The binder covered a patch formed by a helix near the target's N-terminus, a loop from the middle of the chain and the tryptophan-bearing C-terminal tail. The target was a bacterial protein containing a methylated-DNA-[protein]-cysteine S-methyltransferase DNA binding domain, and the binder was a nanobody of 114 residues. All structures and binding outcomes were computational estimates, and none was measured.

Target sequence: MPRKDSKASADAQFRARVLELVAQIPRGKVVTYGQVATMVDSPRSARAVGGVLSGLKSGPPTELPWHRVINSRGGVSAPNEPHRFQVQRALLEAEGVVFRENGTCDLKAFRWVAQGWSWE

Starting nanobody: DVQLQESGGGLVQAGGSLRLSCAASGSTSDIVSMGWWRQAPGKEREFVARILLDGSKGLADSVKGRFTISIDSAENTLALQMNRLKPEDTAVYYCFALTNRRYWGQGTQVTVSS

Predicted structure:
């Protein structure tokens, strides 16, 4: 449903694109924050992607697979929250993602190649 | 909560056309996008097309140039026009709406005979 163009509308549009992309990440695949930012036509906005996803993690319960978004080294980003790191890793492992001892997965093996993803 | 009702599925010969519709009702003001996914026998559900609240659209490469997604705002319905159908397009097609949750329709069968 179209909405008015305003500052609040622009933030809502960015959030909508991030949420839509995240909703489409297949089970057993991952994307990086930078990949999400690039795919929503805001390649310098990886931190803002993190902000959107942080709202999902701490807000009302969600079915959206925020856990499938990881850092550029193939690891989960929870430096001060070991609980969140274990939850995110456990969710990914249940989907078949394999983590090395250093806490990273092989991005070449598990990164979603979003063929067919485009904006018109 | 959002309710989705699909229609328009059926049997069609290869090369033919079909139009799917999806009516959304309930708490529709929170919808950030709508779209279509499909699931063929023995395969995982796959993305087909989406449309966002700003009107921007996305389609899977496998359907680009053949499928068109649109919203009829007067009737609050999502449509998928499917042209030049191939047997590979045979699947259950699910209407999808996104808020902070994912909402799915019941699915409508599309069967493309060779």
């Amino acid at each position: 449903m179209p909405r008015k163009d305003s500052k609040a509308s622009a933030d809502a549009q960015f959030r909508a694109r991030v949420l839509e992309l995240v909703a489409q990440i297949p089970r057993g695949k991952v994307v990086t924050y930078g990949q999400v930012a690039t795919m929503v036509d805001s390649p310098r906005s990886a931190r803002a992607v993190g902000g959107v996803l942080s709202g999902l993690k701490s807000g009302p319960p969600t079915e959206l697979p925020w856990h499938r978004v990881i850092n550029s080294r193939g690891g989960v980003s929870a430096p001060n929250e070991p609980h969140r790191f274990q939850v995110q890793r456990a969710l990914l492992e249940a989907e078949g993602v394999v983590f090395r001892e250093n806490g990273t997965c092989d991005l070449k093996a598990f990164r979603w190649v979003a063929q067919g993803w485009s904006w018109e | 909560d959002v309710q989705l009702q699909e229609s328009g599925g059926g049997l069609v010969q290869a090369g033919g056309s079909l139009r799917l519709s999806c009516a959304a009702s309930g708490s529709t003001s929170d919808i950030v996008s709508m779209g279509w996914w499909r699931q063929a026998p023995g395969k995982e559900r796959e993305f087909v097309a989406r449309i966002l609240l700003d009107g921007s659209k996305g389609l899977a490469d496998s359907v680009k140039g053949r499928f068109t997604i649109s919203i009829d705002s007067a009737e609050n319905t999502l449509a998928l026009q499917m042209n030049r159908l191939k047997p590979e397009d045979t699947a259950v097609y699910y209407c999808f709406a996104l808020t902070n949750r994912r909402y799915w329709g019941q699915g409508t069968q599309v069967t493309v005979s060779s």

Numbering ran sequentially along each chain, without an antibody scheme. Each step edited the parent sequence, meaning the best nanobody up to that point, and was compared with it.

Step 1 changed V to M at position 32 in CDR1 and N to W at position 100 in CDR3. V32 had rested against target A16, and the backbone of N100 had hydrogen-bonded to target T62. With these edits, predicted affinity fell. No reliable bound arrangement emerged, so crowding by the larger side chains was only a possibility.

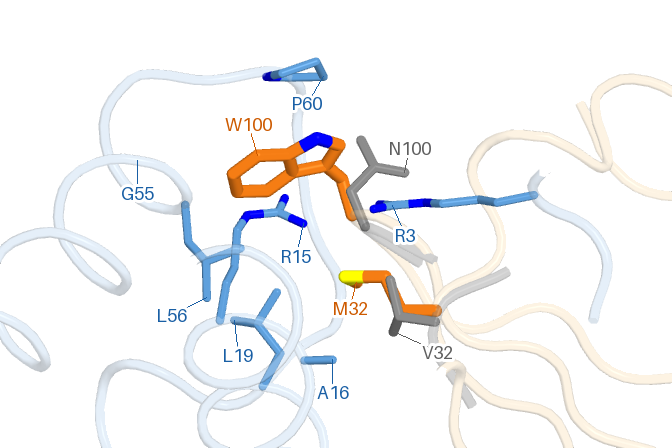
V to M at position 32 and N to W at position 100 near target A16, L19 and P60, with old side chains gray, new ones orange and target residues blue. Only one of the repeated predictions is pictured each time, with dashes for its possible hydrogen bonds; only those that persist from model to model count as bonds in the text.

Step 2 changed S to A at position 33 in CDR1 and F to Y at position 96 in CDR3. S33 had hydrogen-bonded to target E20, which F96 only grazed. The variant was a better predicted binder and became the parent sequence. Y96 packed against E20 while A33 hardly reached it, and binder R101 lost a salt bridge to target E63. The tyrosine may have compensated for the serine, although the contacts did not clearly explain the gain.

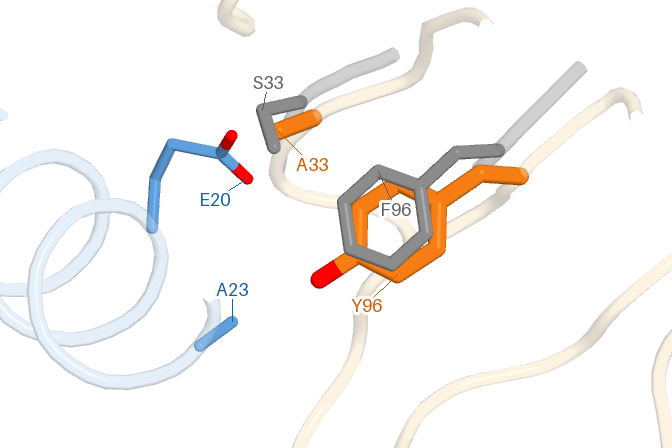
S to A at position 33 and F to Y at position 96, with target E20 and A23.

Step 3 changed V to L at position 32 and A to P at position 33, where the old residues lay against target A16 and lightly against E20, respectively. Following these edits, the nanobody was predicted to bind far more weakly, and its placement was uncertain. Proline may have distorted the CDR1 backbone, or leucine may have fitted poorly against the helix.

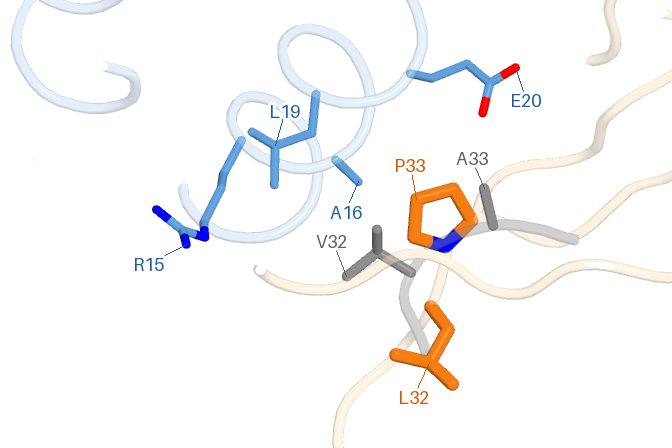
V to L at position 32 and A to P at position 33, with target A16, L19 and E20.

Step 4 changed L to F at position 59 in CDR2 and L to F at position 98 in CDR3. L59 had brushed target E120, whereas L98 sat against target L19, E20 and L64. Predicted binding trailed far behind that of the parent sequence. The model gave no dependable complex, leaving unclear which ring was poorly accommodated.

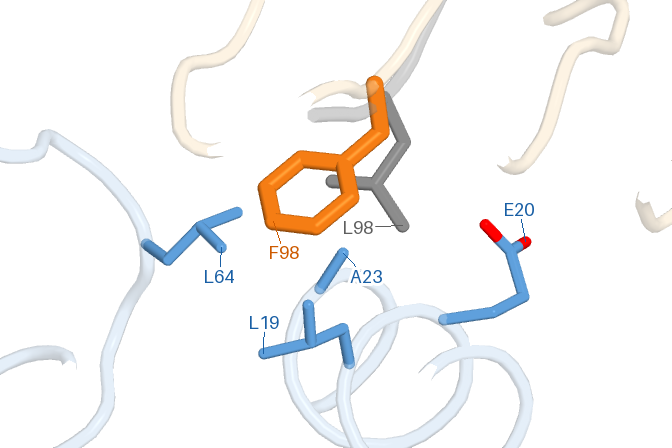
L to F at position 98, laid onto the parent's pose, with target L19, E20, A23 and L64.

Step 5 changed R to K at position 50 and L to K at position 52, both in CDR2. R50 had contacted target E20 and W117 and hydrogen-bonded to the backbone of S118, while L52 lay among target A16, R17, E20 and W119. The predicted outcome was a large loss, with no trustworthy pose. Lysine lacks arginine's flat, multiply hydrogen-bonding head, and at position 52 it would put a positive charge beside R17. Either could have mattered.

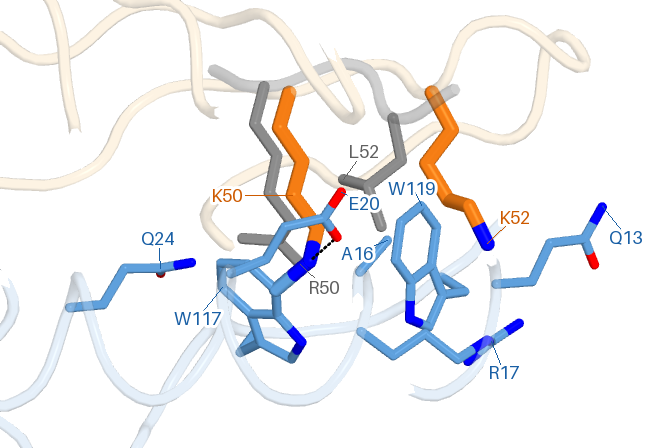
R to K at position 50 and L to K at position 52, with target R17, E20, W117 and W119.

Step 6 changed D to N at position 54 and S to L at position 56 in CDR2. D54 had packed against target Q13 and formed a salt bridge with R17, and S56 had skimmed target R17, W119 and E120. Incorporating the edits sharply reduced predicted affinity and left the binding mode unresolved. Neutral asparagine cannot form that salt bridge, a plausible cause, although the leucine may also have contributed.

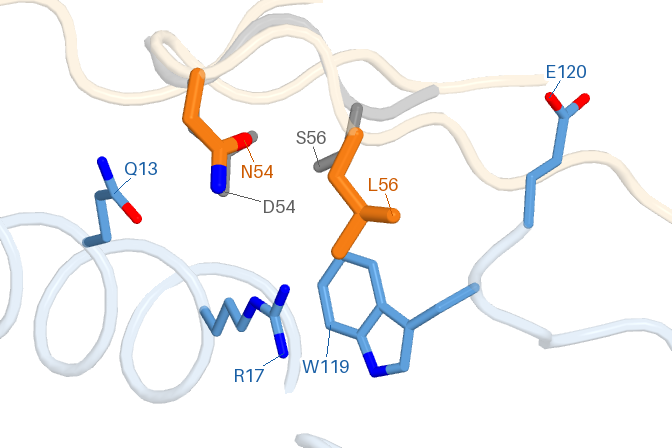
D to N at position 54 and S to L at position 56, with target Q13, R17 and W119.

Step 7 changed G to F at position 58 in CDR2 and Y to T at position 96. G58 had just reached target S118, and Y96 had leaned on target E20. In a binder carrying both edits, predicted affinity dropped steeply, and no convincing complex formed. Added bulk near the tail and removal of the ring beside E20 were both possible reasons.

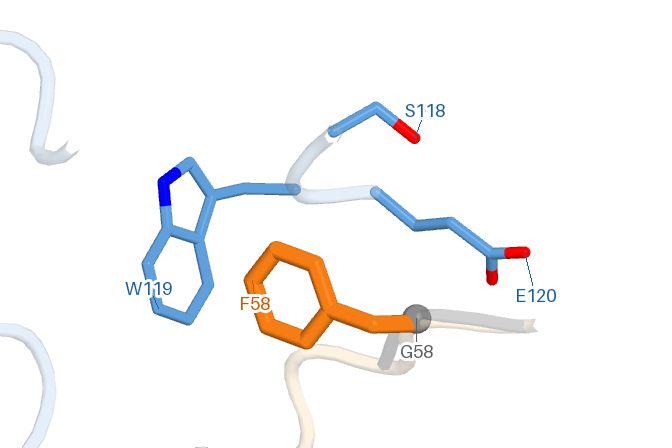
G to F at position 58, laid onto the parent's pose, with target S118, W119 and E120.

Step 8 changed L to F at position 98 and N to D at position 100. L98 had contacted target L19, E20 and L64, and the N100 backbone had bonded to target T62. The variant was a worse predicted binder than the parent sequence. Both new residues kept those contacts, but binder R50 exchanged its bond to the target S118 backbone for a salt bridge with E20, and binder R102 left target L64. The ring or the new charge may have shifted the fit.

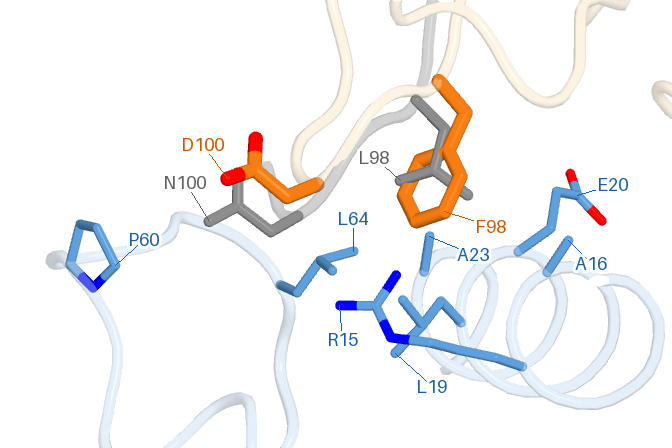
L to F at position 98 and N to D at position 100, with target L19, E20, P60 and L64.

Step 9 changed L to F at position 53 in CDR2 and R to L at position 101 in CDR3. L53 had made glancing contact with target Q13 and A16, as had R101 with target T62 and L64. Afterward, modelled binding was weaker. F53 packed against A12, Q13 and A16, and L101 against T62, so the added contact did not explain the result. Losing a positive charge near target E63 may have been costly.

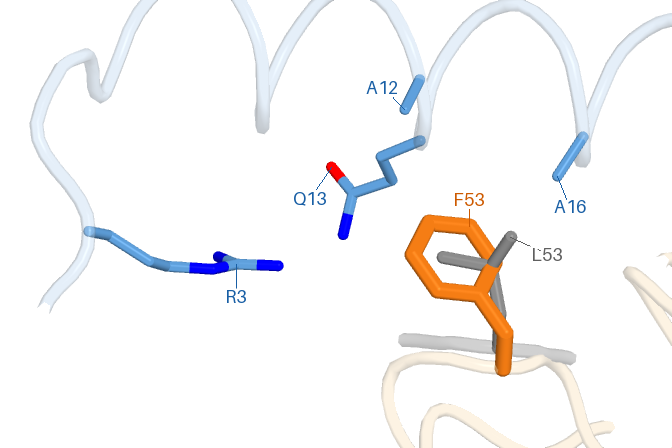
L to F at position 53, with target A12, Q13 and A16.

Step 10 changed L to I at both positions 53 and 98. L53 had lightly met target Q13 and A16, and L98 had rested on target L19, E20 and L64. Predicted binding surpassed that of the parent sequence, and both edits were carried forward. I53 settled against A16, and I98 against L19 and A23. Binder R50 also gained a salt bridge to E20, and framework W37 a hydrogen bond to target Q24. Isoleucine branches closer to the backbone than leucine, which may have suited the helix surface at either position.

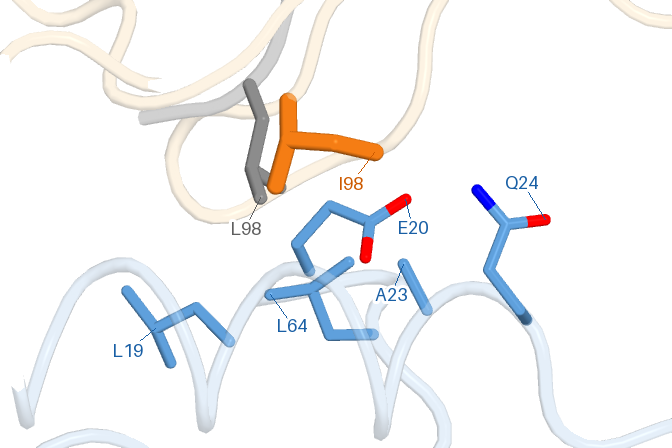
L to I at position 98, with target L19, E20, A23 and L64.

Step 11 changed M to T at position 34 in CDR1 and S to V at position 56. M34 had no consistent contact with the target, and S56 had only brushed target R17 and W119. The predicted outcome was an improvement, and this variant became the parent sequence. V56 packed against W119, while T34 still made no regular contact. A compact nonpolar group plausibly suited the tryptophan ring, although an indirect effect of T34 could not be excluded.

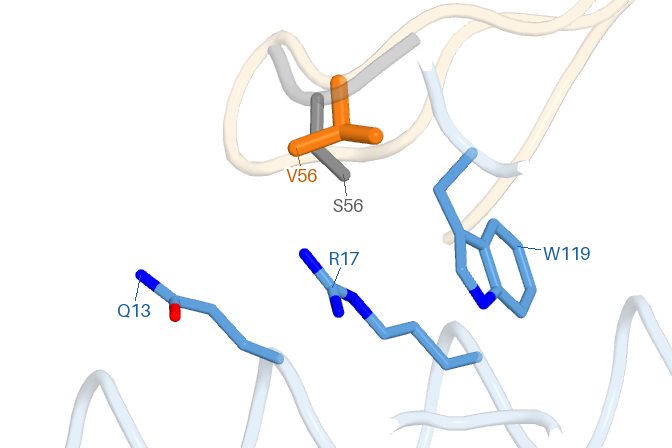
S to V at position 56, with target Q13, R17 and W119.

Step 12 changed V to I at position 32 and I to L at position 98. In the current parent sequence, V32 lay on target A16, and I98 on target L19, E20 and L64. Incorporating these edits reduced predicted affinity. I32 reached L19 as well as A16, and L98 kept the same partners. The contacts offered no clear cause, though side-chain shape may have mattered.

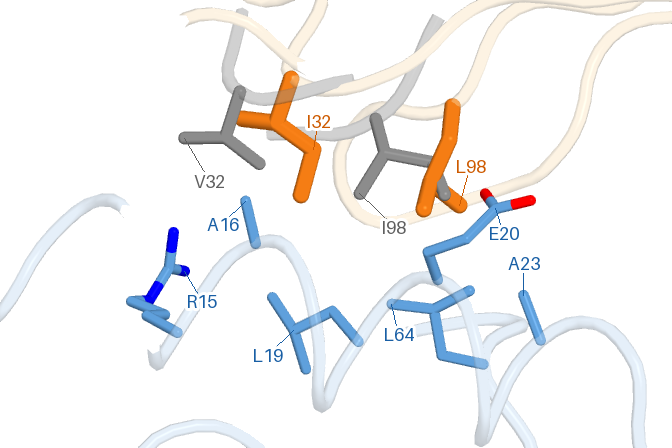
V to I at position 32 and I to L at position 98, with target A16, L19, E20 and L64.

Step 13 changed K to L at position 57 in CDR2 and I to L at position 98. K57 had been at the fringe of target W119 and E120, and I98 had contacted target L19, E20 and L64. With this pair, predicted affinity declined. Both leucines retained their predecessors' partners, while binder R50 lost contact with target W117. Leucine at position 98 was common to this step and the previous one, suggesting a preference for isoleucine without isolating it.

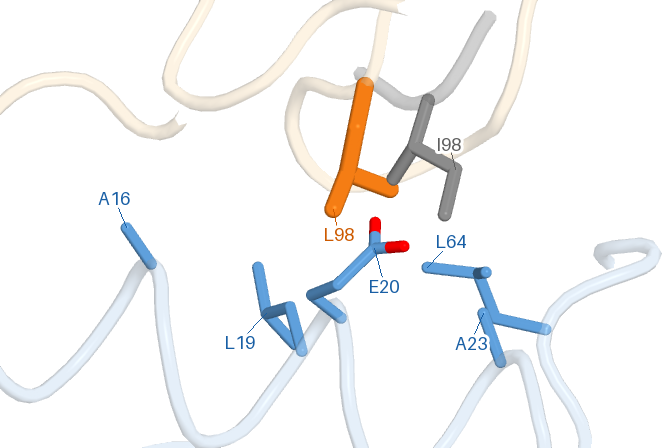
I to L at position 98, with target L19, E20, A23 and L64.

Step 14 changed T to R at position 99 and R to Y at position 102 in CDR3. T99 had grazed target R15 and L19, and R102 had packed against target A23 and hydrogen-bonded to its backbone. The variant was a far worse predicted binder and could not be placed with confidence. An arginine near R15 may have been repelled, or tyrosine may have failed to replace the backbone bond.

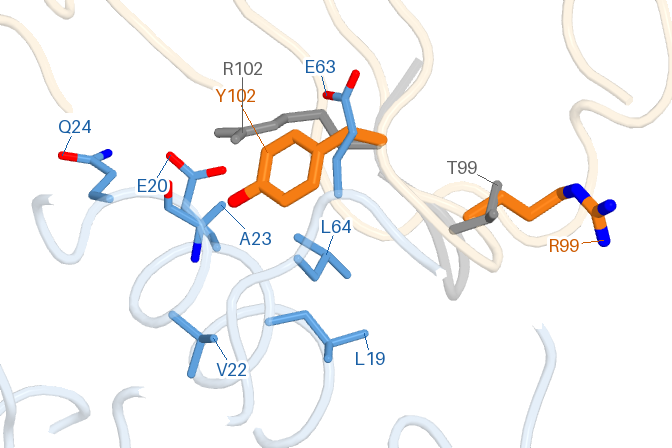
T to R at position 99 and R to Y at position 102, laid onto the parent's pose, with target L19, A23 and E63.

Step 15 changed K to P at position 57 and R to K at position 102. K57 had loosely touched target W119 and E120, and R102 had both packed against and bonded to target A23. Following the edits, the nanobody was expected to bind much more weakly. K102 preserved the A23 interactions and added a hydrogen bond to target Q24, while P57 only brushed W119. Binder F47 lost contact with Q24, and I98 with target L19. Proline may have strained CDR2, but the lysine could not be cleared of a role.

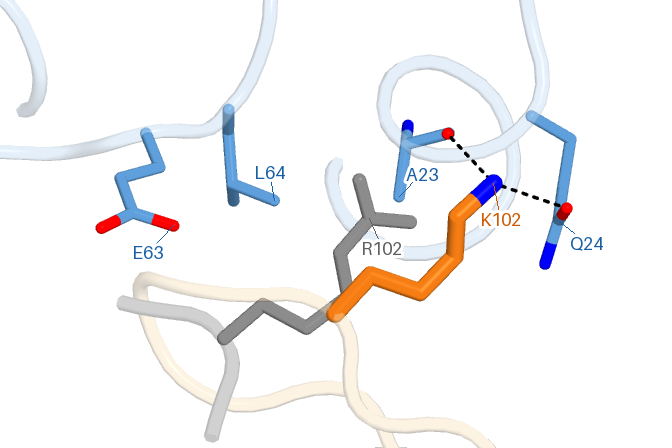
R to K at position 102, with target A23, Q24, E63 and L64.

Step 16 changed G to D at position 58 and R to S at position 101. G58 had lain just within reach of target E120, and R101 of target P61, T62 and L64. Predicted binding trailed that of the parent sequence. S101 hydrogen-bonded to T62 and the E63 backbone, D58 stayed marginal to E120, and binder V56 lost its packing on target W119. Both edits made the binder more negative near target glutamates, which may have outweighed the new bonds.

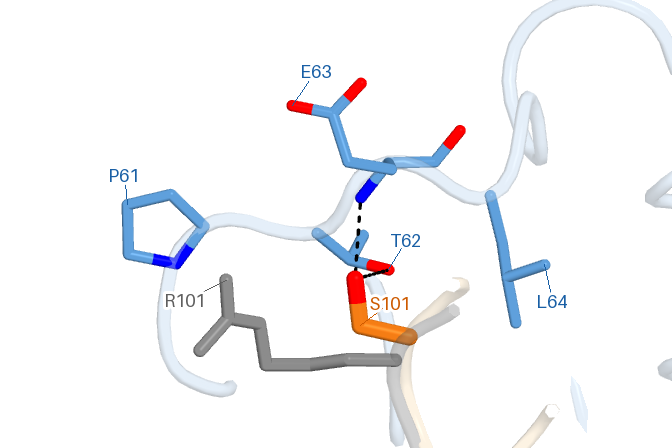
R to S at position 101, with target P61, T62, E63 and L64.

Step 17 changed A to V at position 33 and Y to F at position 96. A33 had scarcely met target E20, whereas Y96 had come to hydrogen-bond to it as well as pack against it. The predicted outcome was an improvement, and both edits were kept. V33 packed against target A16 and E20, and F96 only grazed E20. Binder R50 moved its backbone hydrogen bond from target S118 to W119, and framework S73 bonded to the backbone of target P2. Valine may have filled space against the helix, although its effect was not tested separately.

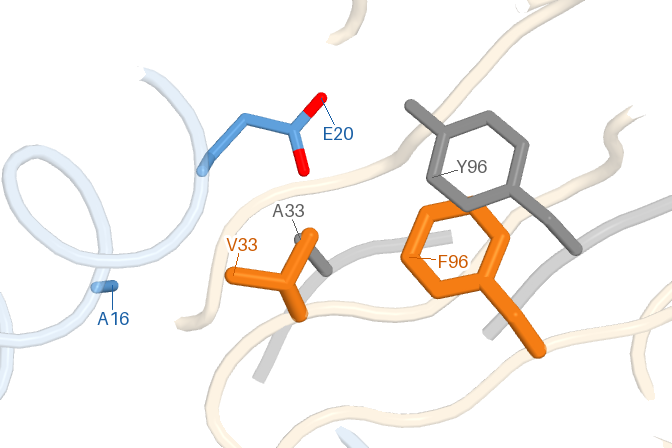
A to V at position 33 and Y to F at position 96, with target A16 and E20.

The step 17 variant was the best overall, with a confidently modelled interface and far stronger predicted binding than the starting nanobody. It differed from the start by V33, T34, I53, V56 and I98, position 96 having returned to F. In its model, CDR1 residues including T34, together with nearby framework, also engaged target M1 and P2.

Final nanobody: DVQLQESGGGLVQAGGSLRLSCAASGSTSDIVVTGWWRQAPGKEREFVARILIDGVKGLADSVKGRFTISIDSAENTLALQMNRLKPEDTAVYYCFAITNRRYWGQGTQVTVSS

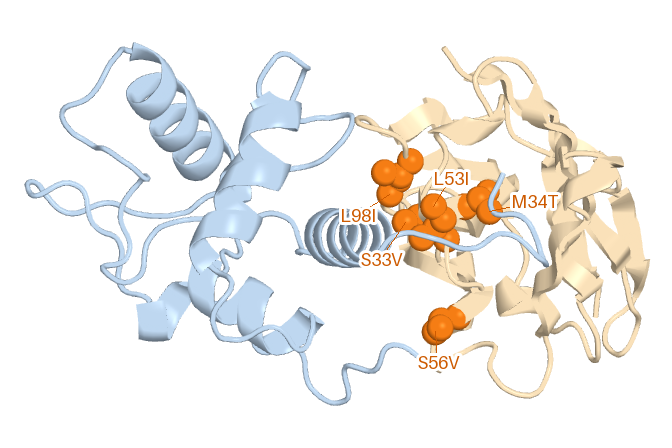
The whole final complex, with the target pale blue, the binder pale orange and side chains that differ from the start as orange spheres.

Overall, the predictions favored compact, branched nonpolar side chains along the target helix: binder V32 and V33 over A16 and E20, I53 beside A12 and Q13, and I98 between L19 and the loop residue L64. Binder L52 bridged the helix and target W119, and valine was favored at position 56 nearby. Complementary charges surrounded this packing, with binder R50 paired to target E20, D54 to R17 and R101 to E63, while R102 bonded to the target backbone. Position 96 accepted either F or Y, depending on its neighbors.

The predictions disfavored variants that replaced those charged residues, enlarged position 32, put proline at 33 or 57, replaced G58, or introduced aromatic rings at 53, 98, 100 or 102. Because all edits came in pairs, these preferences remained inferences at any single position. Additional contacts alone did not ensure stronger predicted binding, and the favored designs combined close-fitting aliphatic side chains with preserved charge partners.